# A minibinder for a mixed nonpolar and charged site on an mRNA interferase

The site on this bacterial mRNA interferase poses a problem of mixed chemistry. Leucines, isoleucines and aromatic rings lie among arginines, lysines and an aspartate, so a binder has to cover nonpolar surface while accommodating charged groups that would otherwise sit in water. All structures and binding effects described here are computed, and none is measured.

Target sequence: MVFQNKYIPRRGEIWLGDFCPSIGSEIKEQHPALIVSVDELNESPWGLIVVCPITTFRKDKLFRLHVLVVPPEGGIKQNSIIRCDQIKSVSVQRFSKRWGSVDDNTMRKVDYILRRILNL

Starting binder, 72 residues: QMSYDELMSELERAAKNNTDPSEDVLEALNAAFDAIEAEERNGTDTPTRFGYSTEQSRRALRRLAALRLAAV

Predicted starting complex, target first:
Amino acid sequence: MVFQNKYIPRRGEIWLGDFCPSIGSEIKEQHPALIVSVDELNESPWGLIVVCPITTFRKDKLFRLHVLVVPPEGGIKQNSIIRCDQIKSVSVQRFSKRWGSVDDNTMRKVDYILRRILNL
Amino acid sequence: QMSYDELMSELERAAKNNTDPSEDVLEALNAAFDAIEAEERNGTDTPTRFGYSTEQSRRALRRLAALRLAAV
């Protein structure tokens, strides 16, 4: 019997997630999200991880708590923003597909913001 | 112009309702972030263009994160 390792979301990866109000809701909204929790948490049996949602960038203005990411970085499909103001803890079960990883430079921009909103 | 008390109330409402902050809130948070950067870079403790002290700016950003993470 061949065992395959389960893919566990890792810090710096973009995953497609289900952010509907309840699991099974019809009101959408699948969104990509950037994993920002440390891999020690992500690998734990706790089942909660910390993410920043990603949405389409449709405005002319980039806000300080948002980080621009553009294709093909992290498997992003269109110009998008990582929304650090929407940081949240979510069930790992909400995530179904890994899109890719962001560059180190993008992760540094996210870290810069997170250190200030988390007082690190 | 959004007052500090209005900002703090809006942060609480948006997190409670799981809604996006308004552009007015995001502008106020921009100013708060800029003030923190200026203090880190130059030691400057000048009120933001919204009238927030640097301490109020830190508190607003920390409150944002705390509210969002607690909302699970």

The binder meets the target through helix 2, the loop before it, and helix 3. Each round applies mutations to the reference, meaning the best design so far, beginning with the starting binder. Mutations always refer to the binder.

## Positions 30 and 62 and the end of helix 3

Round 1 combines T19S, R62V, A65V and R68G. The variant's predicted affinity is far lower than that of the reference. Binder R68 hydrogen-bonds to target Q86 and rests against I87, whereas glycine keeps no steady contact. V62 gives up the arginine's contact with target N119, and S19 loses a marginal one with Q86. V65 adds target D85 to its contact with I117, and the pose shifts. Removing the R68 side chain is a plausible cost, but the mutations cannot be judged separately.

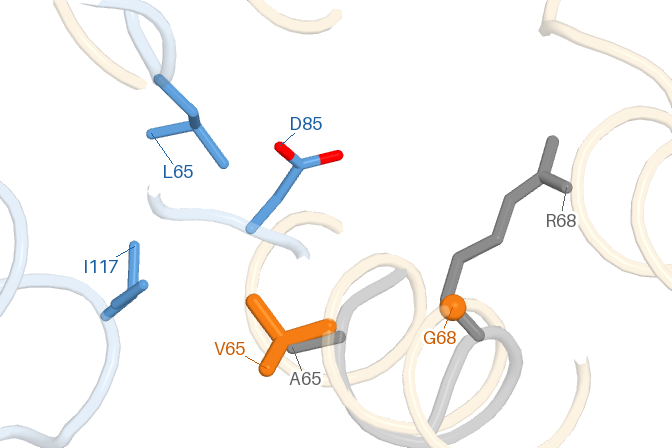
A65V and R68G near target L65, D85 and I117, with the old binder laid onto the new pose; in close-ups, old side chains are gray, new ones orange and target residues blue. Each close-up shows one of several predicted models, with close polar atoms joined by dashes; the text follows the consensus of the predictions, so the two can differ.

Round 2 tries N30S and R62T. Owing to this pair, the modelled complex strengthens, and the variant becomes the reference. S30 keeps the asparagine's hydrogen bond to the backbone of target R64 and still lies against that residue, although it no longer touches F63. T62 meets target N119 as the arginine did. Small hydroxyl side chains appear sufficient at both positions, but they add no contact that would explain the gain.

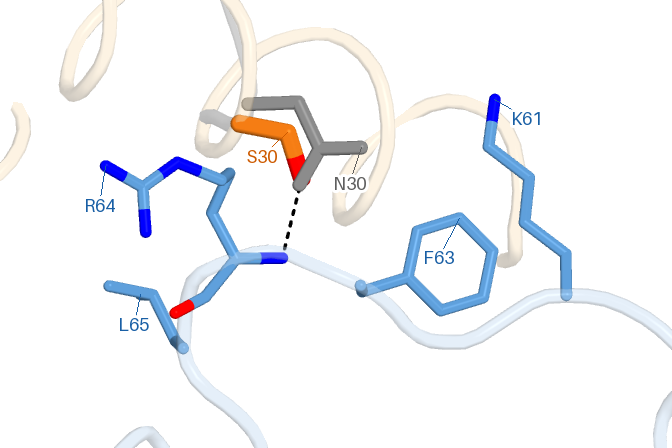
N30S beside target K61, F63, R64 and L65.

Round 3 brings us to A65L and R68K. They hurt predicted binding. The leucine reaches target L118 as well as I117, but binder L61 loses target L65 and binder T62 loses N119. The lysine preserves the hydrogen bond to target Q86 while dropping the contact with I87. One reading is that extra bulk at position 65 nudges helix 3 away from its other partners, though the lysine may share the cost.

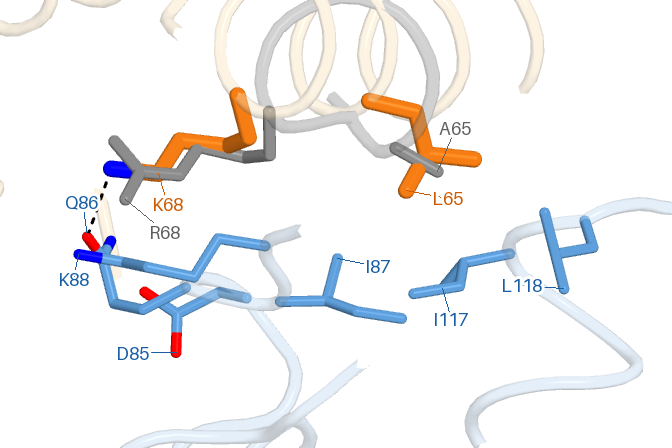
R68K and A65L with target D85, Q86, I87, K88, I117 and L118.

## The faces of helices 2 and 3

Round 4 introduces E23Q, F33D, E40Q and A65F. Computed affinity falls far below that of the reference, and no reliable pose emerges, so only the old contacts can guide interpretation. Binder F33 lies among target R64, L65, Y112, I113 and R116. Aspartate might suit the arginines, but it cannot cover the nonpolar surface as a ring does. E40Q also removes the charge that pairs with target R116, A65F puts a large ring against I117, and E23Q alters a neighbour of F63.

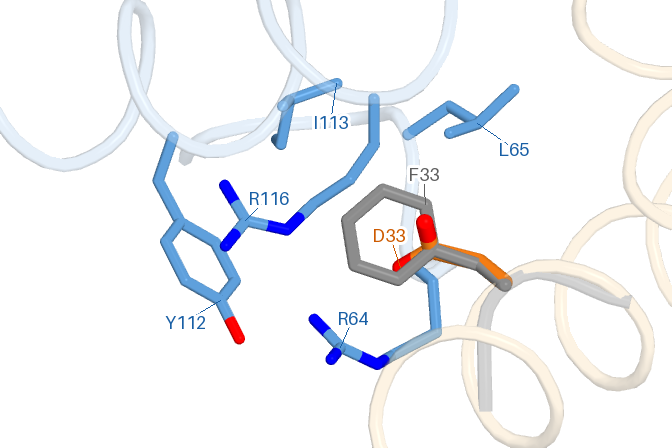
F33D among target R64, L65, Y112, I113 and R116, with the variant laid onto the earlier design's pose.

Round 5 pairs P21Y with L61E. With these mutations, the complex is predicted to weaken. Y21 rests on target D85, which the proline only grazes. Binder L61 bridges target L65 and I117, while glutamate retains only I117. Placing a carboxylate beside these hydrocarbon side chains probably costs more than the tyrosine offers, although neither mutation is tested alone.

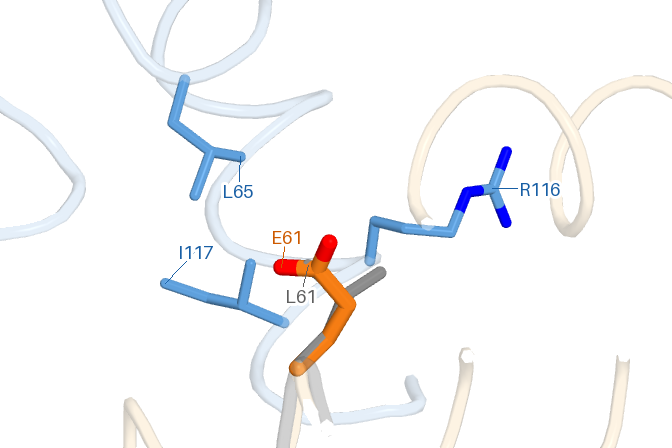
L61E near target L65, R116 and I117.

Consider D20F, L26F, L64K and A65L in round 6. They severely hurt predicted binding and leave the pose uncertain. In the reference, binder D20 forms a salt bridge with target R83, L26 sits against F63 and H66, and binder L64 rests on D85. The variant removes that salt bridge's acid and enlarges the side chains at 26 and 65, which may crowd the interface. Lysine could in principle pair with target D85, but nothing here shows that it does.

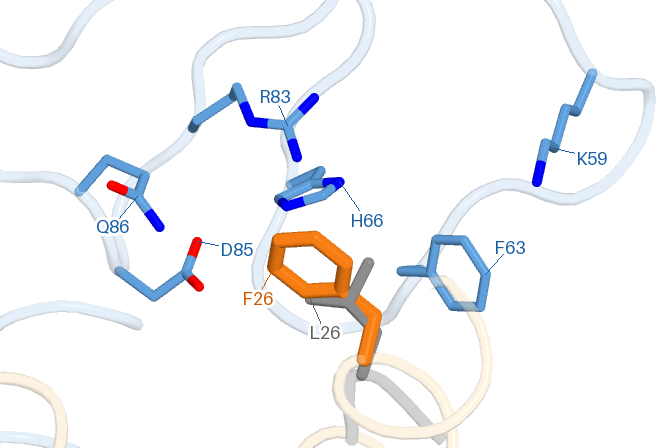
L26F with target K59, F63, H66, R83, D85 and Q86.

Round 7 makes E27K, E37Y, L61K and L64Y. The variant's expected affinity is much lower than the reference's, with no dependable pose. Binder E27 pairs with target K61, and E37 both pairs with target R64 and hydrogen-bonds to Y112. Both acids disappear, a lysine replaces the leucine against target L65 and I117, and a tyrosine replaces the one against D85. Making the binder more positive opposite so many basic residues is a likely liability.

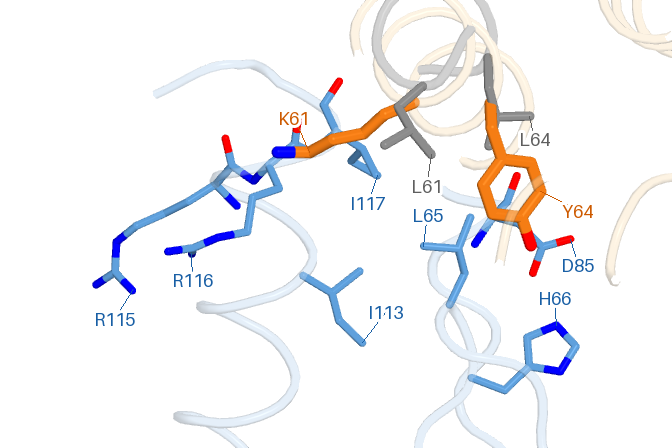
L61K and L64Y near target L65, H66, D85 and I117, with the variant laid onto the earlier design's pose.

Round 8 tests D20S, I36Y, E40W and L61S. As a result, the modelled complex weakens greatly and has no trustworthy pose. The acids that pair with target R83 and R116 are gone, and serine offers little to cover target L65 and I117. Aromatic rings can stack on arginine, but any such benefit from Y36 or W40 near target R116 evidently fails to offset the losses.

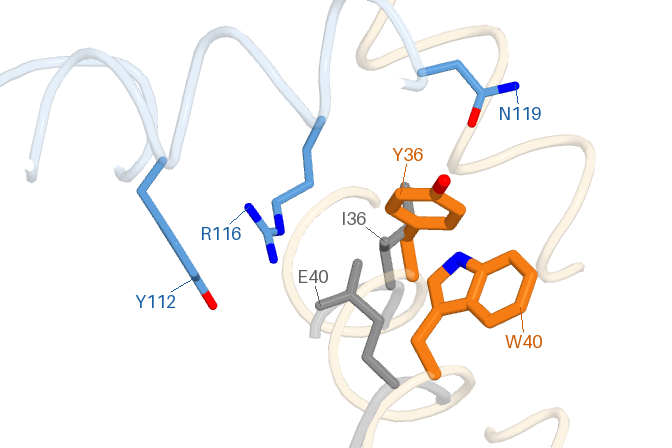
E40W and I36Y near target Y112, R116 and N119, with the variant laid onto the earlier design's pose.

In round 9, take E23K, F33L, E37K and E40D. They do heavy damage to predicted binding. Leucine at 33 still touches target R64, Y112 and R116 but no longer reaches L65 or I113. K37 loses the salt bridge to target R64 and the hydrogen bond to Y112. D40 keeps its charge yet only brushes R116, suggesting that glutamate's extra length matters. K23 gains a salt bridge with target D60, which does not rescue the combination.

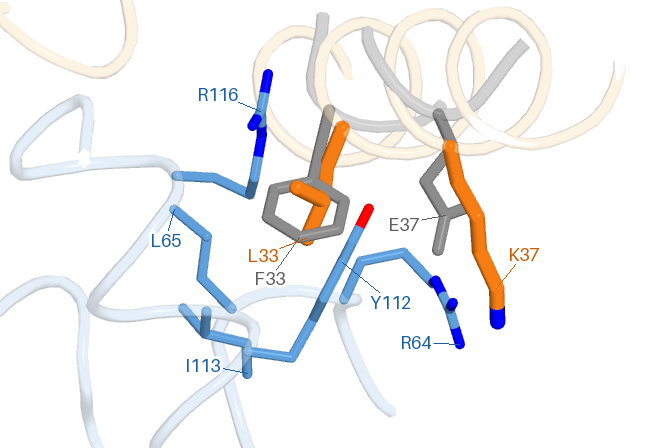
F33L and E37K with target R64, L65, Y112, I113 and R116.

Round 10 combines T62S and A65L. Predicted affinity is lower than that of the reference. S62 has no steady contact where threonine touches target N119. The leucine at 65 again reaches target L118, and binder L61 again loses target L65, even as R68 gains hydrogen bonds to the backbone of target Q86 and I87. The same trade appears in round 3 with a different partner mutation, strengthening the inference that leucine at 65 disturbs the seating of helix 3.

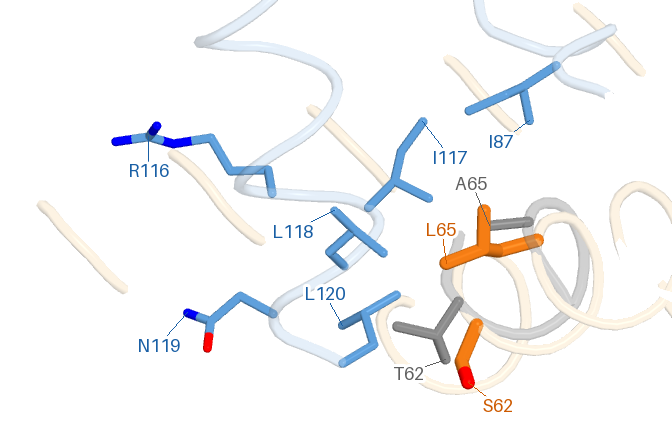
A65L and T62S near target I87, I117, L118 and N119.

Round 11 applies E27D, F33N, R58L and A71E. Owing to this set, the computed complex weakens sharply, and its pose cannot be established. Asparagine puts a small polar amide where F33 covers target L65, Y112 and I113, which is probably the largest cost. E27D also shortens the partner of target K61, and R58L replaces a residue touching N119. A71 has no steady contact to lose.

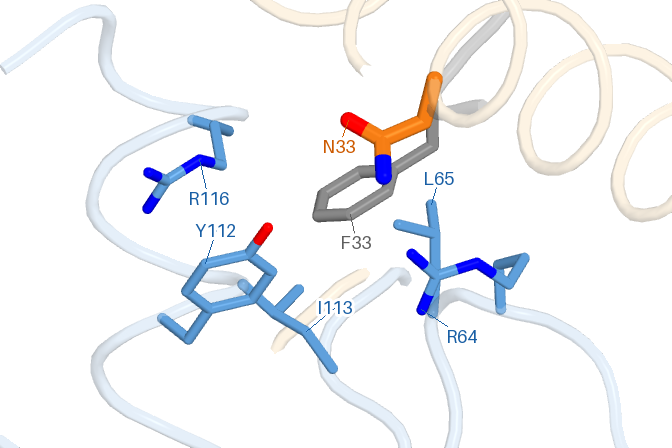
F33N among target R64, L65, Y112, I113 and R116, with the variant laid onto the earlier design's pose.

## The loop before helix 2 and the neighbouring helix contacts

Round 12 turns to D20T and L61I. They hurt modelled binding. T20 exchanges the salt bridge with target R83 for a hydrogen bond to Q86, while I61 touches target L65 and I117 just as leucine does. The lost charge pair is the visible difference, but isoleucine's branching near the backbone could also fit less well in this helix.

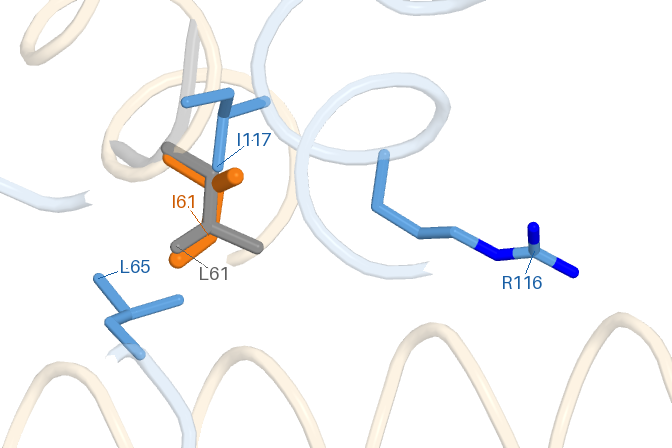
L61I beside target L65, R116 and I117.

Round 13 introduces S9R, P21L, D45P and T48S. The variant's predicted affinity is higher than that of the reference, which it replaces. L21 settles against target D85, where proline makes only glancing contact, and binder L26 now touches D85 too. Positions 9, 45 and 48 have no steady target contact before or after. P21L is thus the most direct candidate for the gain, although the others could act through the binder's fold.

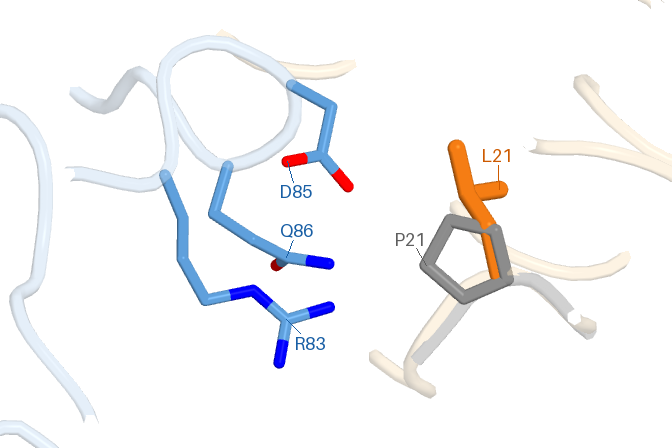
P21L near target R83, D85 and Q86.

Round 14 pairs E23D with L61E. Under these mutations, the modelled complex weakens drastically and yields no reliable pose. E23D shortens a side chain lying on target F63, and L61E again brings charge to target L65 and I117. The drop exceeds that in round 5, but both the reference and the partner mutation differ, so E23D cannot be assigned the difference.

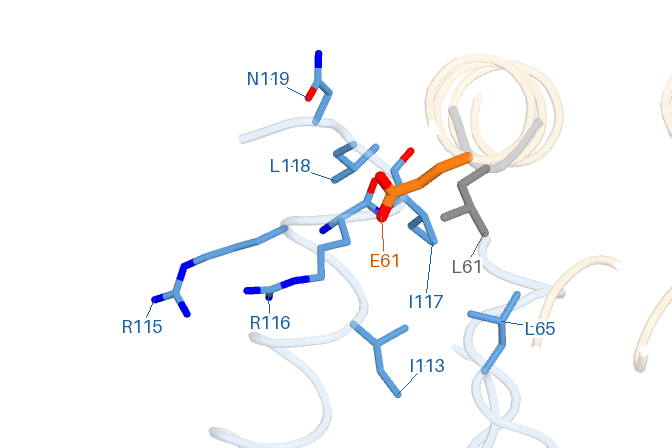
L61E near target L65, I113, R116 and I117, with the variant laid onto the earlier design's pose.

For round 15, consider L21Y, S30Y, D34Y and L64T. They greatly hurt predicted binding. Y30 still touches target R64 but loses the hydrogen bond to its backbone, and Y34 loses the salt bridge to its side chain. Y21 keeps contact with target D85, while T64 only skims it and binder L26 loses it. A new backbone hydrogen bond between binder T62 and target I117 does not compensate. The loosened polar grip on target R64 probably contributes to the drop.

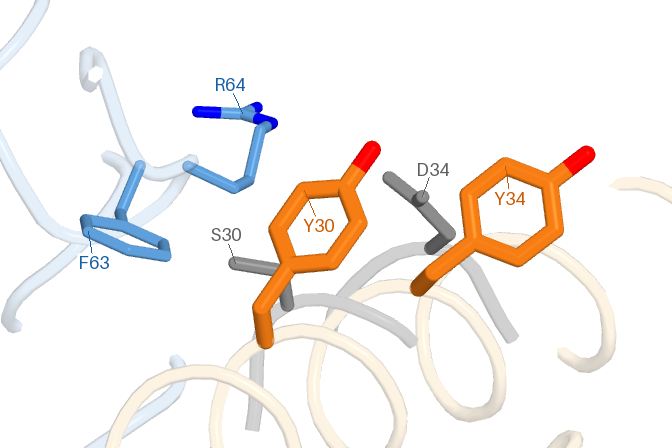
S30Y and D34Y beside target F63 and R64.

Round 16 makes D20T, F33L, T62D and L64A. Computed affinity is far below the reference's, and the pose is unresolved. D20 only grazes target R83 and Q86 in this reference, so it has little contact to lose. F33L removes the central ring, L64A trims the side chain on target D85, and T62D places a charge by N119. Reduced nonpolar coverage is a reasonable, though unproven, explanation.

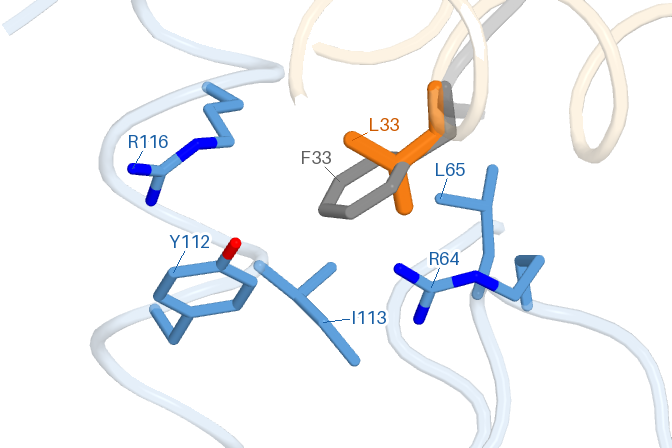
F33L among target R64, L65, Y112, I113 and R116, with the variant laid onto the earlier design's pose.

## The whole interface

The best design is the round 13 variant, carrying N30S and R62T together with S9R, P21L, D45P and T48S. Its predicted binding is far better than that of the starting binder, and its interface is modelled with confidence.

Final binder: QMSYDELMRELERAAKNNTDLSEDVLEALSAAFDAIEAEERNGTPTPSRFGYSTEQSRRALTRLAALRLAAV

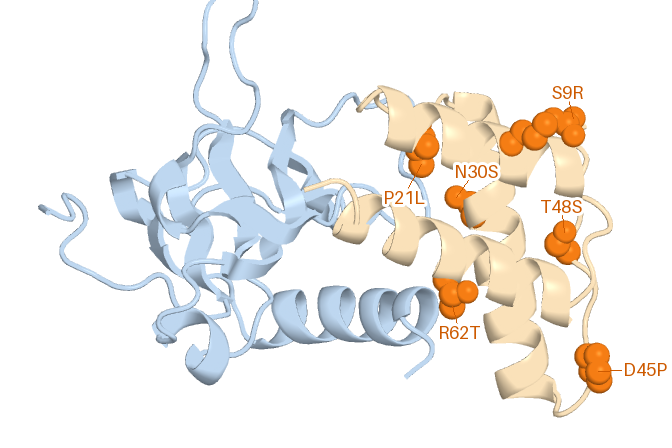
The final complex, with the target pale blue, the binder pale orange and side chains that differ from the start as orange spheres.

Because every round changes several residues, preferences at single positions remain inferences. The predictions favor a nonpolar core in which binder F33 covers target L65, Y112 and I113, binder L61 bridges target L65 and I117, and a small alanine at 65 sits against I117. Binder L26 covers target F63 and H66 and joins L21 and L64 around target D85, while R68 and L69 rest on target I87.

Around that core, they favor acids with enough reach: binder D34 and E37 for target R64, and E40 for target R116. Small polar residues suit binder position 30, where serine bonds to the target's R64 backbone, and position 62, where threonine touches target N119. They argue against smaller or polar replacements for F33, charged or polar residues at 61, added bulk at 65, and removing or reversing the charges that face the target's arginines.